The target is a ChsH2 C-terminal OB-fold domain-containing protein from unclassified Bacillota, possibly a single domain of it.

Target sequence: MDKVELIHLREDVDLPYSWAAGRYGSMMLKALRDRKVILGNRCPQCNKVYVPPRVVCGPCFVPPTEMVELSPAGTLAGYSVVNYPFIDPETGLKRPVPYTYAYIKLDGCDSYLSHLVDETDPNRLYPGVPVEAVFRPDGERVGRLQDILHFRVVD

Starting minibinder sequence: GIDYDLELEIDEDNYLYMDLEVPERGMSVTVAQPADMEVHIPLSDDEDSFTIGFDEDGDPFLAVSSDDEELVEMLEDVYEEMEEFRDERR

Computed backbone of the complex, before any changes:
Amino acid sequence: MDKVELIHLREDVDLPYSWAAGRYGSMMLKALRDRKVILGNRCPQCNKVYVPPRVVCGPCFVPPTEMVELSPAGTLAGYSVVNYPFIDPETGLKRPVPYTYAYIKLDGCDSYLSHLVDETDPNRLYPGVPVEAVFRPDGERVGRLQDILHFRVVD
Amino acid sequence: GIDYDLELEIDEDNYLYMDLEVPERGMSVTVAQPADMEVHIPLSDDEDSFTIGFDEDGDPFLAVSSDDEELVEMLEDVYEEMEEFRDERR
């Protein structure tokens, strides 16, 4: 167990949810672009299902080799509502605020996907609330995580 | 330094509720999530950000990438307040 007290002026913070480039990541992005499917992978030893797909199952130290098509539906595990307007230095435009970043537990998945949710009212945001992915329309997906526009709270 | 207001609570189900307000910067963050997940806040489109939270043993951590020295100092004060919060719960 590590206590971490880091001061960085620009770079080099390894975030737990940073995407690793690689074969499985590419498969997920292609599946989003081409089939409108969220792809994860399953560990053959412990049967845990990961999204985004991982190159190694942490507890088992083996690759999760079975690719799994995941439901676009899930539940909210946690959220952060952020009101901090940035001005994009290249465009001079403010980013819209407030916005909600959330941890989504997709049905059938044992890990979390971090993504935008299009709800900012705390009365509608609670752990366990059903959410579902809203995808970029056919012909407009480009093979990026933003091909999922956001998750919406299911009424 | 920058003035801020921080409210923290971890409930019986190990859920973190955090409100951070920084009026001088027009910043507020409202968080509700399991206490063993980090809070990650982007500060710019250039990958400047901070990450704050409690680890699996309940010890606070802070990771920050920013050239805003006053904000970094404020976040260190927030981290120290999180240490006091942890100590009061023991």
């Amino acid at each position: 167990m590590d206590k971490v007290e880091l001061i960085h002026l620009r770079e080099d913070v390894d975030l737990p949810y940073s995407w690793a480039a690689g074969r499985y990541g590419s498969m997920m992005l292609k599946a989003l672009r081409d089939r409108k499917v969220i792809l994860g992978n399953r560990c053959p030893q412990c049967n845990k299902v990961y999204v985004p797909p991982r190159v190694v199952c942490g507890p088992c130290f083996v690759p999760p080799t079975e690719m799994v098509e995941l439901s676009p539906a899930g539940t909210l595990a946690g959220y952060s509502v952020v009101n901090y307007p940035f001005i994009d230095p290249e465009t001079g435009l403010k980013r819209p605020v407030p916005y909600t970043y959330a941890y989504i537990k997709l049905d059938g998945c044992d890990s979390y996907l971090s993504h935008l949710v299009d709800e900012t009212d705390p009365n509608r945001l609670y752990p366990g609330v059903p959410v579902e992915a809203v995808f970029r329309p056919d012909g407009e997906r480009v093979g990026r995580l933003q091909d999922i526009l956001h998750f919406r709270v299911v009424d | 330094g920058i003035d801020y207001d921080l409210e923290l609570e971890i409930d019986e189900d190990n859920y973190l509720y955090m409100d951070l307000e920084v009026p001088e910067r027009g910043m507020s963050v409202t968080v509700a999530q399991p206490a063993d997940m980090e809070v990650h806040i982007p500060l710019s489109d250039d990958e400047d950000s901070f990450t704050i939270g409690f680890d699996e043993d309940g010890d606070p951590f802070l990771a920050v990438s920013s050239d805003d020295e006053e904000l970094v100092e404020m976040l260190e004060d927030v981290y120290e307040e999180m240490e006091e919060f942890r100590d009061e719960r023991r």

The structures and binding outcomes described here are all computational predictions, not measurements.

The first variant, Asp57Tyr, changes a binder loop residue that has no stable contact with the target. Predicted binding is about the same as for the starting design, which remains the reference, meaning the best design so far. The tyrosine also finds no lasting partner, which probably explains the lack of effect.

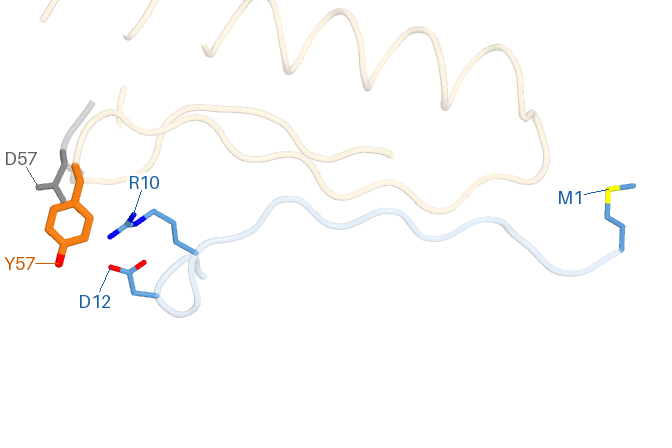
Binder mutation Asp57Tyr, with the old side chain in gray, the new one in orange, and target residues Met1, Arg10 and Asp12 in blue. In every panel, a dashed line is a polar contact in that particular model; the discussion ignores those that don't recur across predictions.

Leu43Ile alters a binder loop residue that packs against target Tyr84. The mutation is predicted to weaken binding and is not kept. The complex can no longer be modelled with confidence, so the new contacts are unknown. Isoleucine branches closer to the backbone than leucine and may fit this site less well.

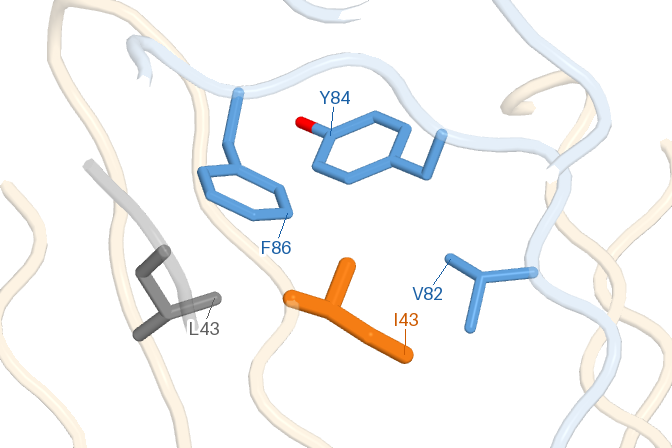
Leu43Ile with target Val82, Tyr84 and Phe86.

Glu76Arg reverses a charge in the binder's first helix, where the glutamate makes no persistent target contact. The computed effect is neutral, and the reference stands. In a shifted pose, the arginine forms a salt bridge with target Glu5 and packs against target Ile7. Exposed salt bridges often contribute little because water competes for both charges, which may apply here.

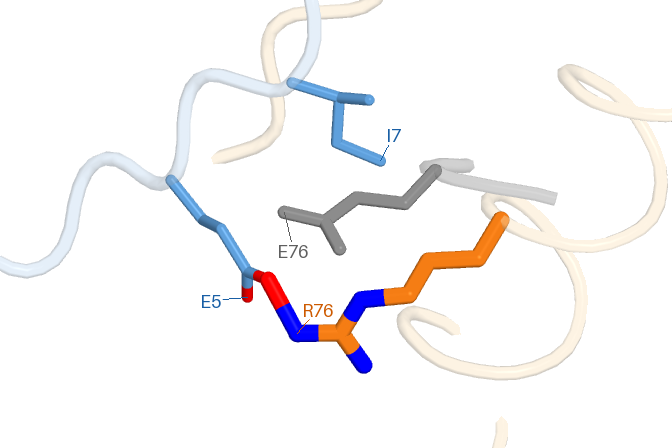
Glu76Arg with target Glu5 and Ile7.

Asp46Glu lengthens an acidic side chain in a binder loop, again without a stable target partner. Predicted binding is essentially unchanged, and the mutation is set aside. Although the pose shifts, the glutamate engages the target no more than the aspartate does.

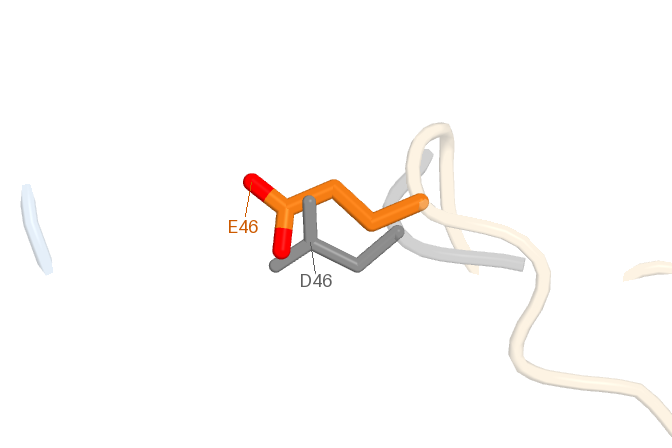
Asp46Glu, with the old binder superimposed on the new pose and no target residue near enough to show.

In Gln33Ala/Ser44Gly, the original glutamine lies in binder strand 3 against target Gly78, and the serine sits in a loop that grazes target Phe86. This variant is predicted to strengthen binding and becomes the reference. Ala33 lightly touches target Ala77, Gly78 and Tyr79, while Gly44 brushes target Tyr84, Phe86, Arg95 and Tyr99. Binder His40 gains a backbone hydrogen bond to target Tyr103, and binder Val31 loses its packing on target Ser80. Smaller residues may let the backbones settle closer together, but neither mutation can be credited separately.

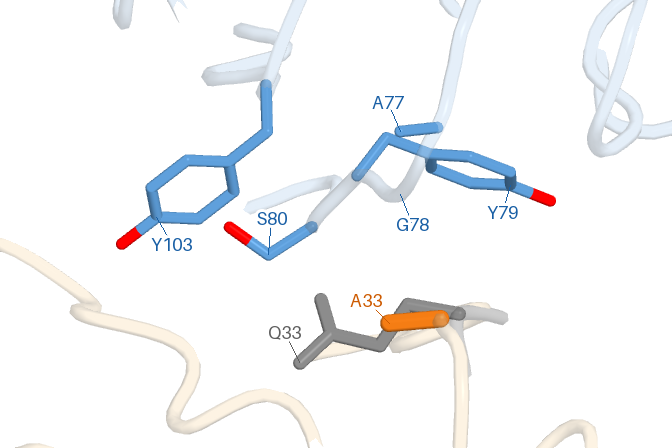
Gln33Ala with target Ala77, Gly78, Tyr79, Ser80 and Tyr103.

Thr51Ala/Leu62Phe replaces a threonine in binder strand 5 that only skims target Val13, along with a loop leucine that packs on target Ile7 and shares a backbone hydrogen bond with target His8. The pair is computed to be unfavorable and is dropped. No reliable pose emerges. Alanine favors strands less than threonine does, and phenylalanine needs more room than leucine, so either could be responsible.

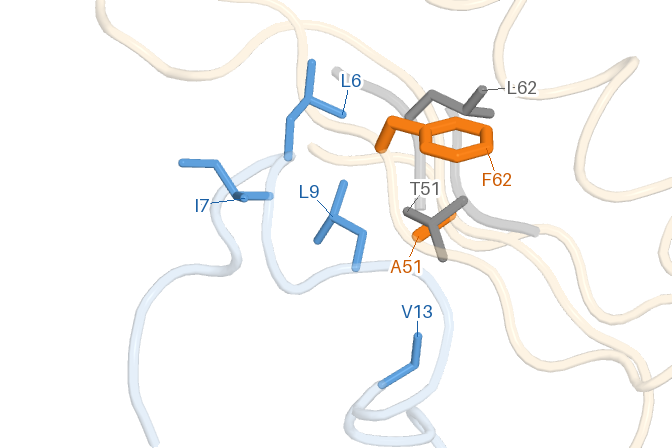
Thr51Ala/Leu62Phe with target Leu6, Ile7, Leu9 and Val13.

Val29Ile/Glu76Arg combines the helix charge reversal with a change in binder strand 3, where the valine makes slight contact with target Ser80, Val81 and Val82. Predicted binding stays level with the reference, which is retained. Ile29 packs on target Val82, and Arg76 again pairs with target Glu5. As the pose shifts, binder Phe61 packs on target His8 and binder Val64 forms a backbone hydrogen bond with target Glu5. These added contacts bring no clear computed benefit.

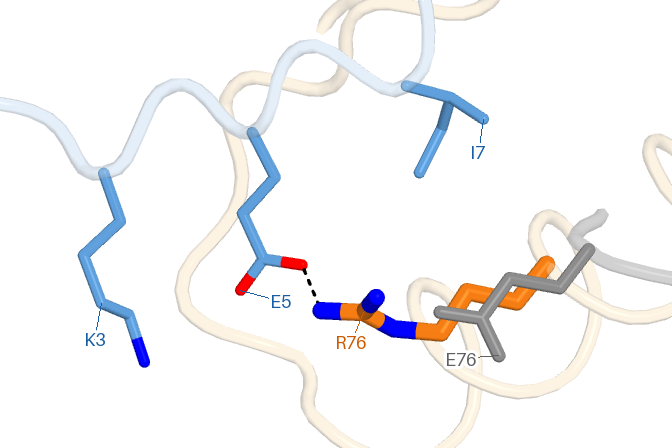
Glu76Arg with target Lys3, Glu5 and Ile7.

Asp46Glu/Asp67Glu extends two binder loop aspartates, neither of which has a lasting target contact. The combination is computed to be favorable and is carried forward. The glutamates also lack stable partners, but the pose shifts and binder Gly44 gains a backbone hydrogen bond to target Tyr99. The effect therefore appears indirect. Asp46Glu alone was neutral in an earlier reference, which does not establish that Asp67Glu is the cause.

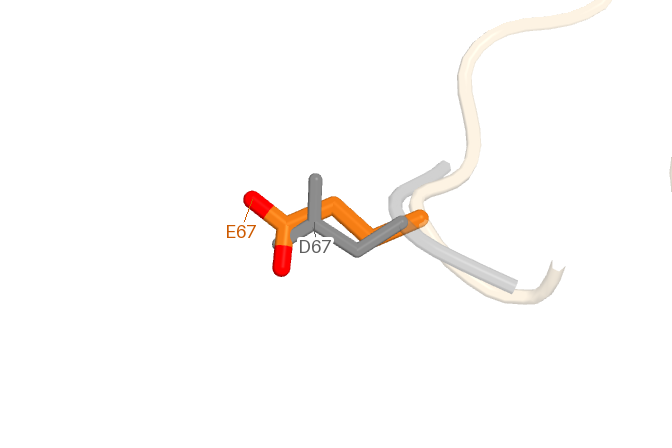
Asp67Glu, with no target residue near enough to show.

Val39Pro falls in binder strand 4, where the valine lightly touches target Tyr103. It is predicted to weaken binding greatly and is rejected. The model gives no dependable pose. Proline lacks an amide hydrogen and restricts the backbone, so it probably distorts the segment in which binder Glu38 and His40 hydrogen-bond to target Tyr103.

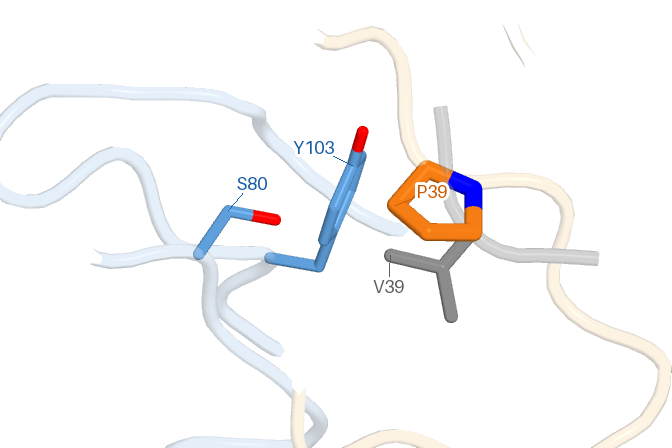
Val39Pro with target Ser80 and Tyr103.

Leu62Asp places a charge at a binder loop position that, in the current reference, packs against target Val4. The mutation is predicted to strengthen binding, giving a new reference. The aspartate has no stable target contact, the pose shifts, and binder Val31 regains its packing on target Ser80. The leucine's contact seems dispensable, and releasing it may let the binder seat better elsewhere, though the contacts do not settle the reason.

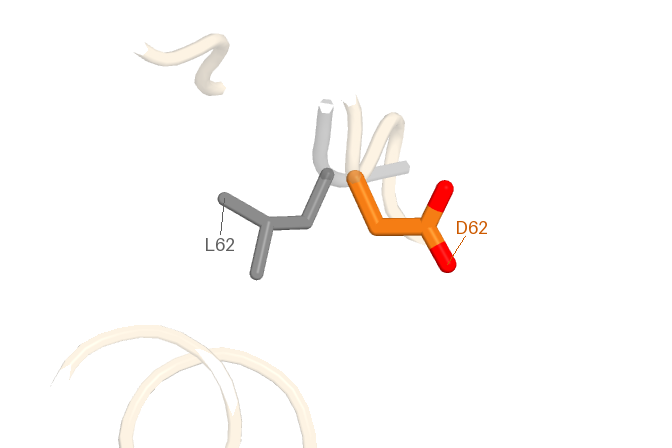
Leu62Asp, with the old binder superimposed on the new pose and no target residue near enough to show.

Gly26Ile/Thr30Met enlarges two residues of binder strand 3. The glycine grazes target Asn83 and Pro85, and the threonine shares a backbone hydrogen bond with target Val81. The computed outcome is unfavorable, so neither mutation is kept. In the shifted pose, Ile26 still only grazes the same residues, while Met30 preserves the hydrogen bond and adds packing on target Pro122. The contacts do not explain the loss, which could reflect the removal of either glycine's flexibility or threonine's strand preference.

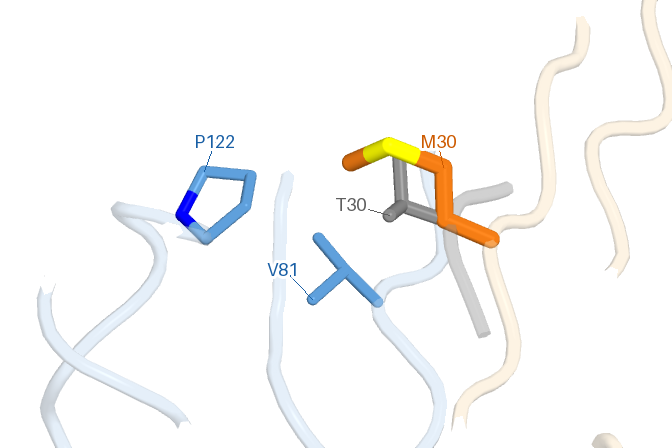
Thr30Met with target Val81 and Pro122.

Leu43Val shortens the binder leucine that rests against target Tyr84. Predicted binding weakens sharply, and the leucine stays. The valine still packs on Tyr84, so merely keeping that contact is not enough. Valine and isoleucine both branch at the beta carbon and both are computed to be unfavorable here, suggesting that the site needs leucine's shape as well as its hydrophobicity.

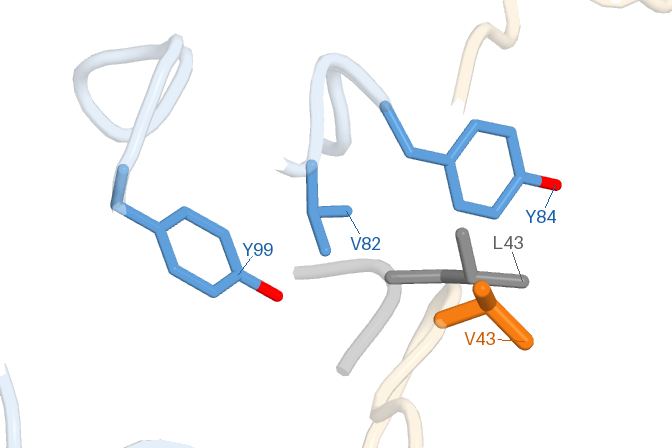
Leu43Val with target Val82, Tyr84 and Tyr99.

Glu46Pro changes a binder loop residue with no persistent target contact. This variant is computed to be unfavorable and is discarded. The proline has no steady partner either. Since aspartate and glutamate are both tolerated, the cause may be the lost charge or a stiffening of the loop just after binder Leu43 and Gly44.

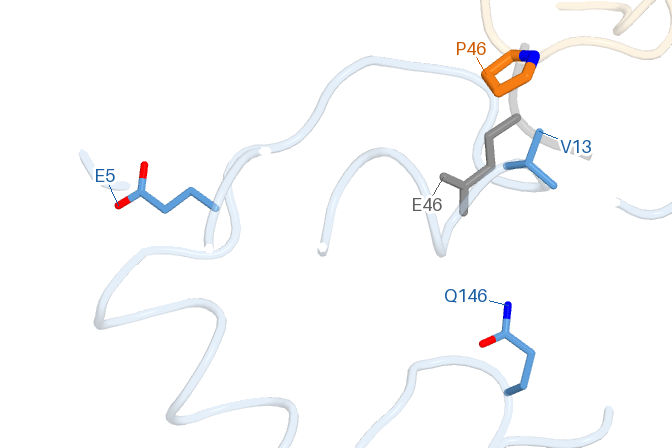
Glu46Pro with target Glu5, Val13 and Gln146.

Ala32Val enlarges a residue of binder strand 3 that packs on target Tyr79 and shares a backbone hydrogen bond with it. Stronger binding is predicted, and the variant becomes the reference. The valine keeps both interactions and also reaches target Pro127, although binder Val31 again loses its packing on target Ser80. Valine suits a strand and probably fills the nonpolar space between the two target rings better than alanine.

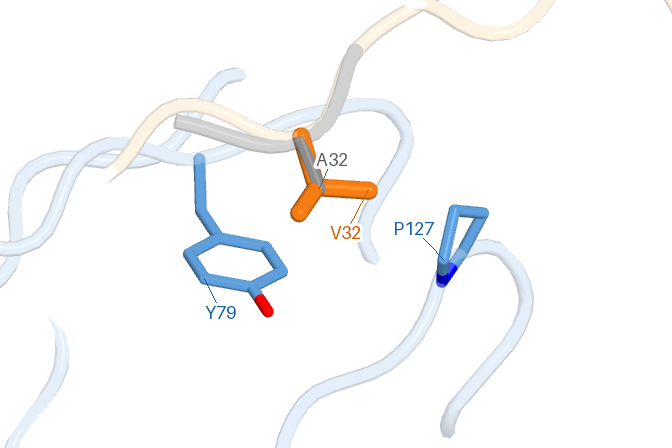
Ala32Val with target Tyr79 and Pro127.

In Val29Ile/Pro42Ser, the binder valine now packs on target Val82, while the proline, in binder strand 4, packs on target Tyr101 and makes a backbone hydrogen bond to target Tyr99. The pair is predicted to weaken binding markedly and is not adopted. The binder takes a different pose, with Ile29 against target Val82 and Phe86, and Ser42 without any stable contact. Val29Ile was tolerated in an earlier pair, so losing the rigid proline ring is the likelier cause, but this variant does not isolate it.

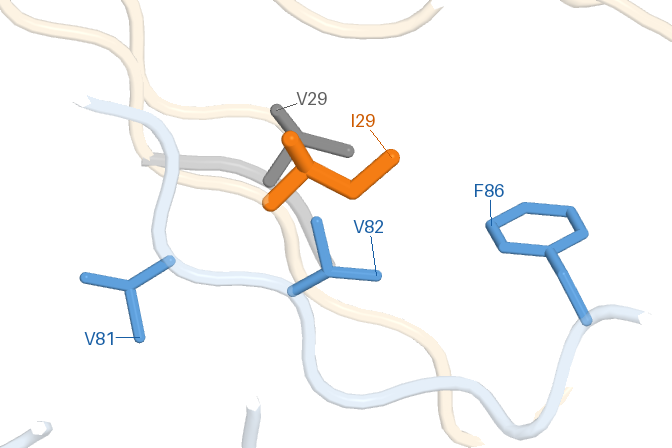
Val29Ile with target Val81, Val82 and Phe86.

The best design overall carries Ala32Val/Gln33Ala/Ser44Gly/Asp46Glu/Leu62Asp/Asp67Glu. It is predicted to bind much more strongly than the starting design, and its interface is modelled with confidence.

Final sequence: GIDYDLELEIDEDNYLYMDLEVPERGMSVTVVAPADMEVHIPLGDEEDSFTIGFDEDGDPFDAVSSEDEELVEMLEDVYEEMEEFRDERR

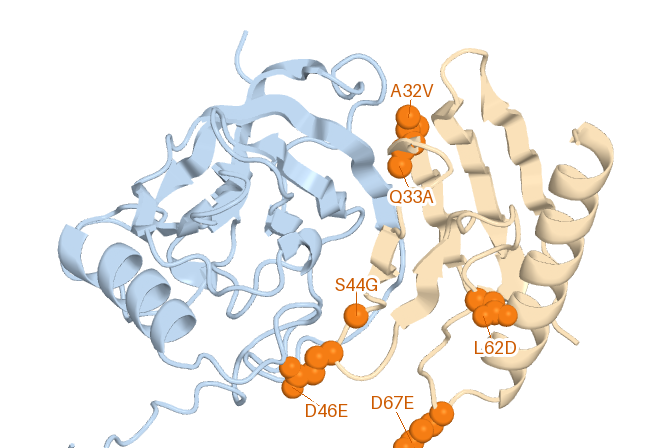
The final complex, with the target in pale blue, the binder in pale orange, and side chains that differ from the start as orange spheres.

For this target, the predictions favor a binder that pairs with an exposed strand, with binder Ser28, Thr30 and Val32 making backbone hydrogen bonds to target Asn83, Val81 and Tyr79, respectively. Nonpolar and aromatic side chains flank this pairing: binder Met27 on target Tyr84, binder Val29 on target Val82, and binder Tyr15 on target Pro127. At position 32, valine is preferred to alanine.

A second binder segment, from Met37 to Gly44, covers a group of target tyrosines. Binder Met37 packs on target Tyr103 and Tyr112, Val39 on Tyr103, Ile41 on Ser80, Pro42 on Tyr101, and Leu43 on Tyr84. Backbone hydrogen bonds link binder Glu38 and His40 to target Tyr103, and binder Pro42 and Gly44 to target Tyr99. The predictions favor leucine at 43, probably proline at 42, and small residues at 33 and 44, judged as a pair. Acidic residues suit loop positions 46, 62 and 67, apparently indirectly.

The predictions argue against proline at 39 or 46, beta-branched residues at 43, and the combinations Gly26Ile/Thr30Met, Thr51Ala/Leu62Phe and Val29Ile/Pro42Ser. Added contacts near the target's N-terminus bring no clear computed gain, so the priority is to preserve the strand pairing and the close fit against the tyrosines.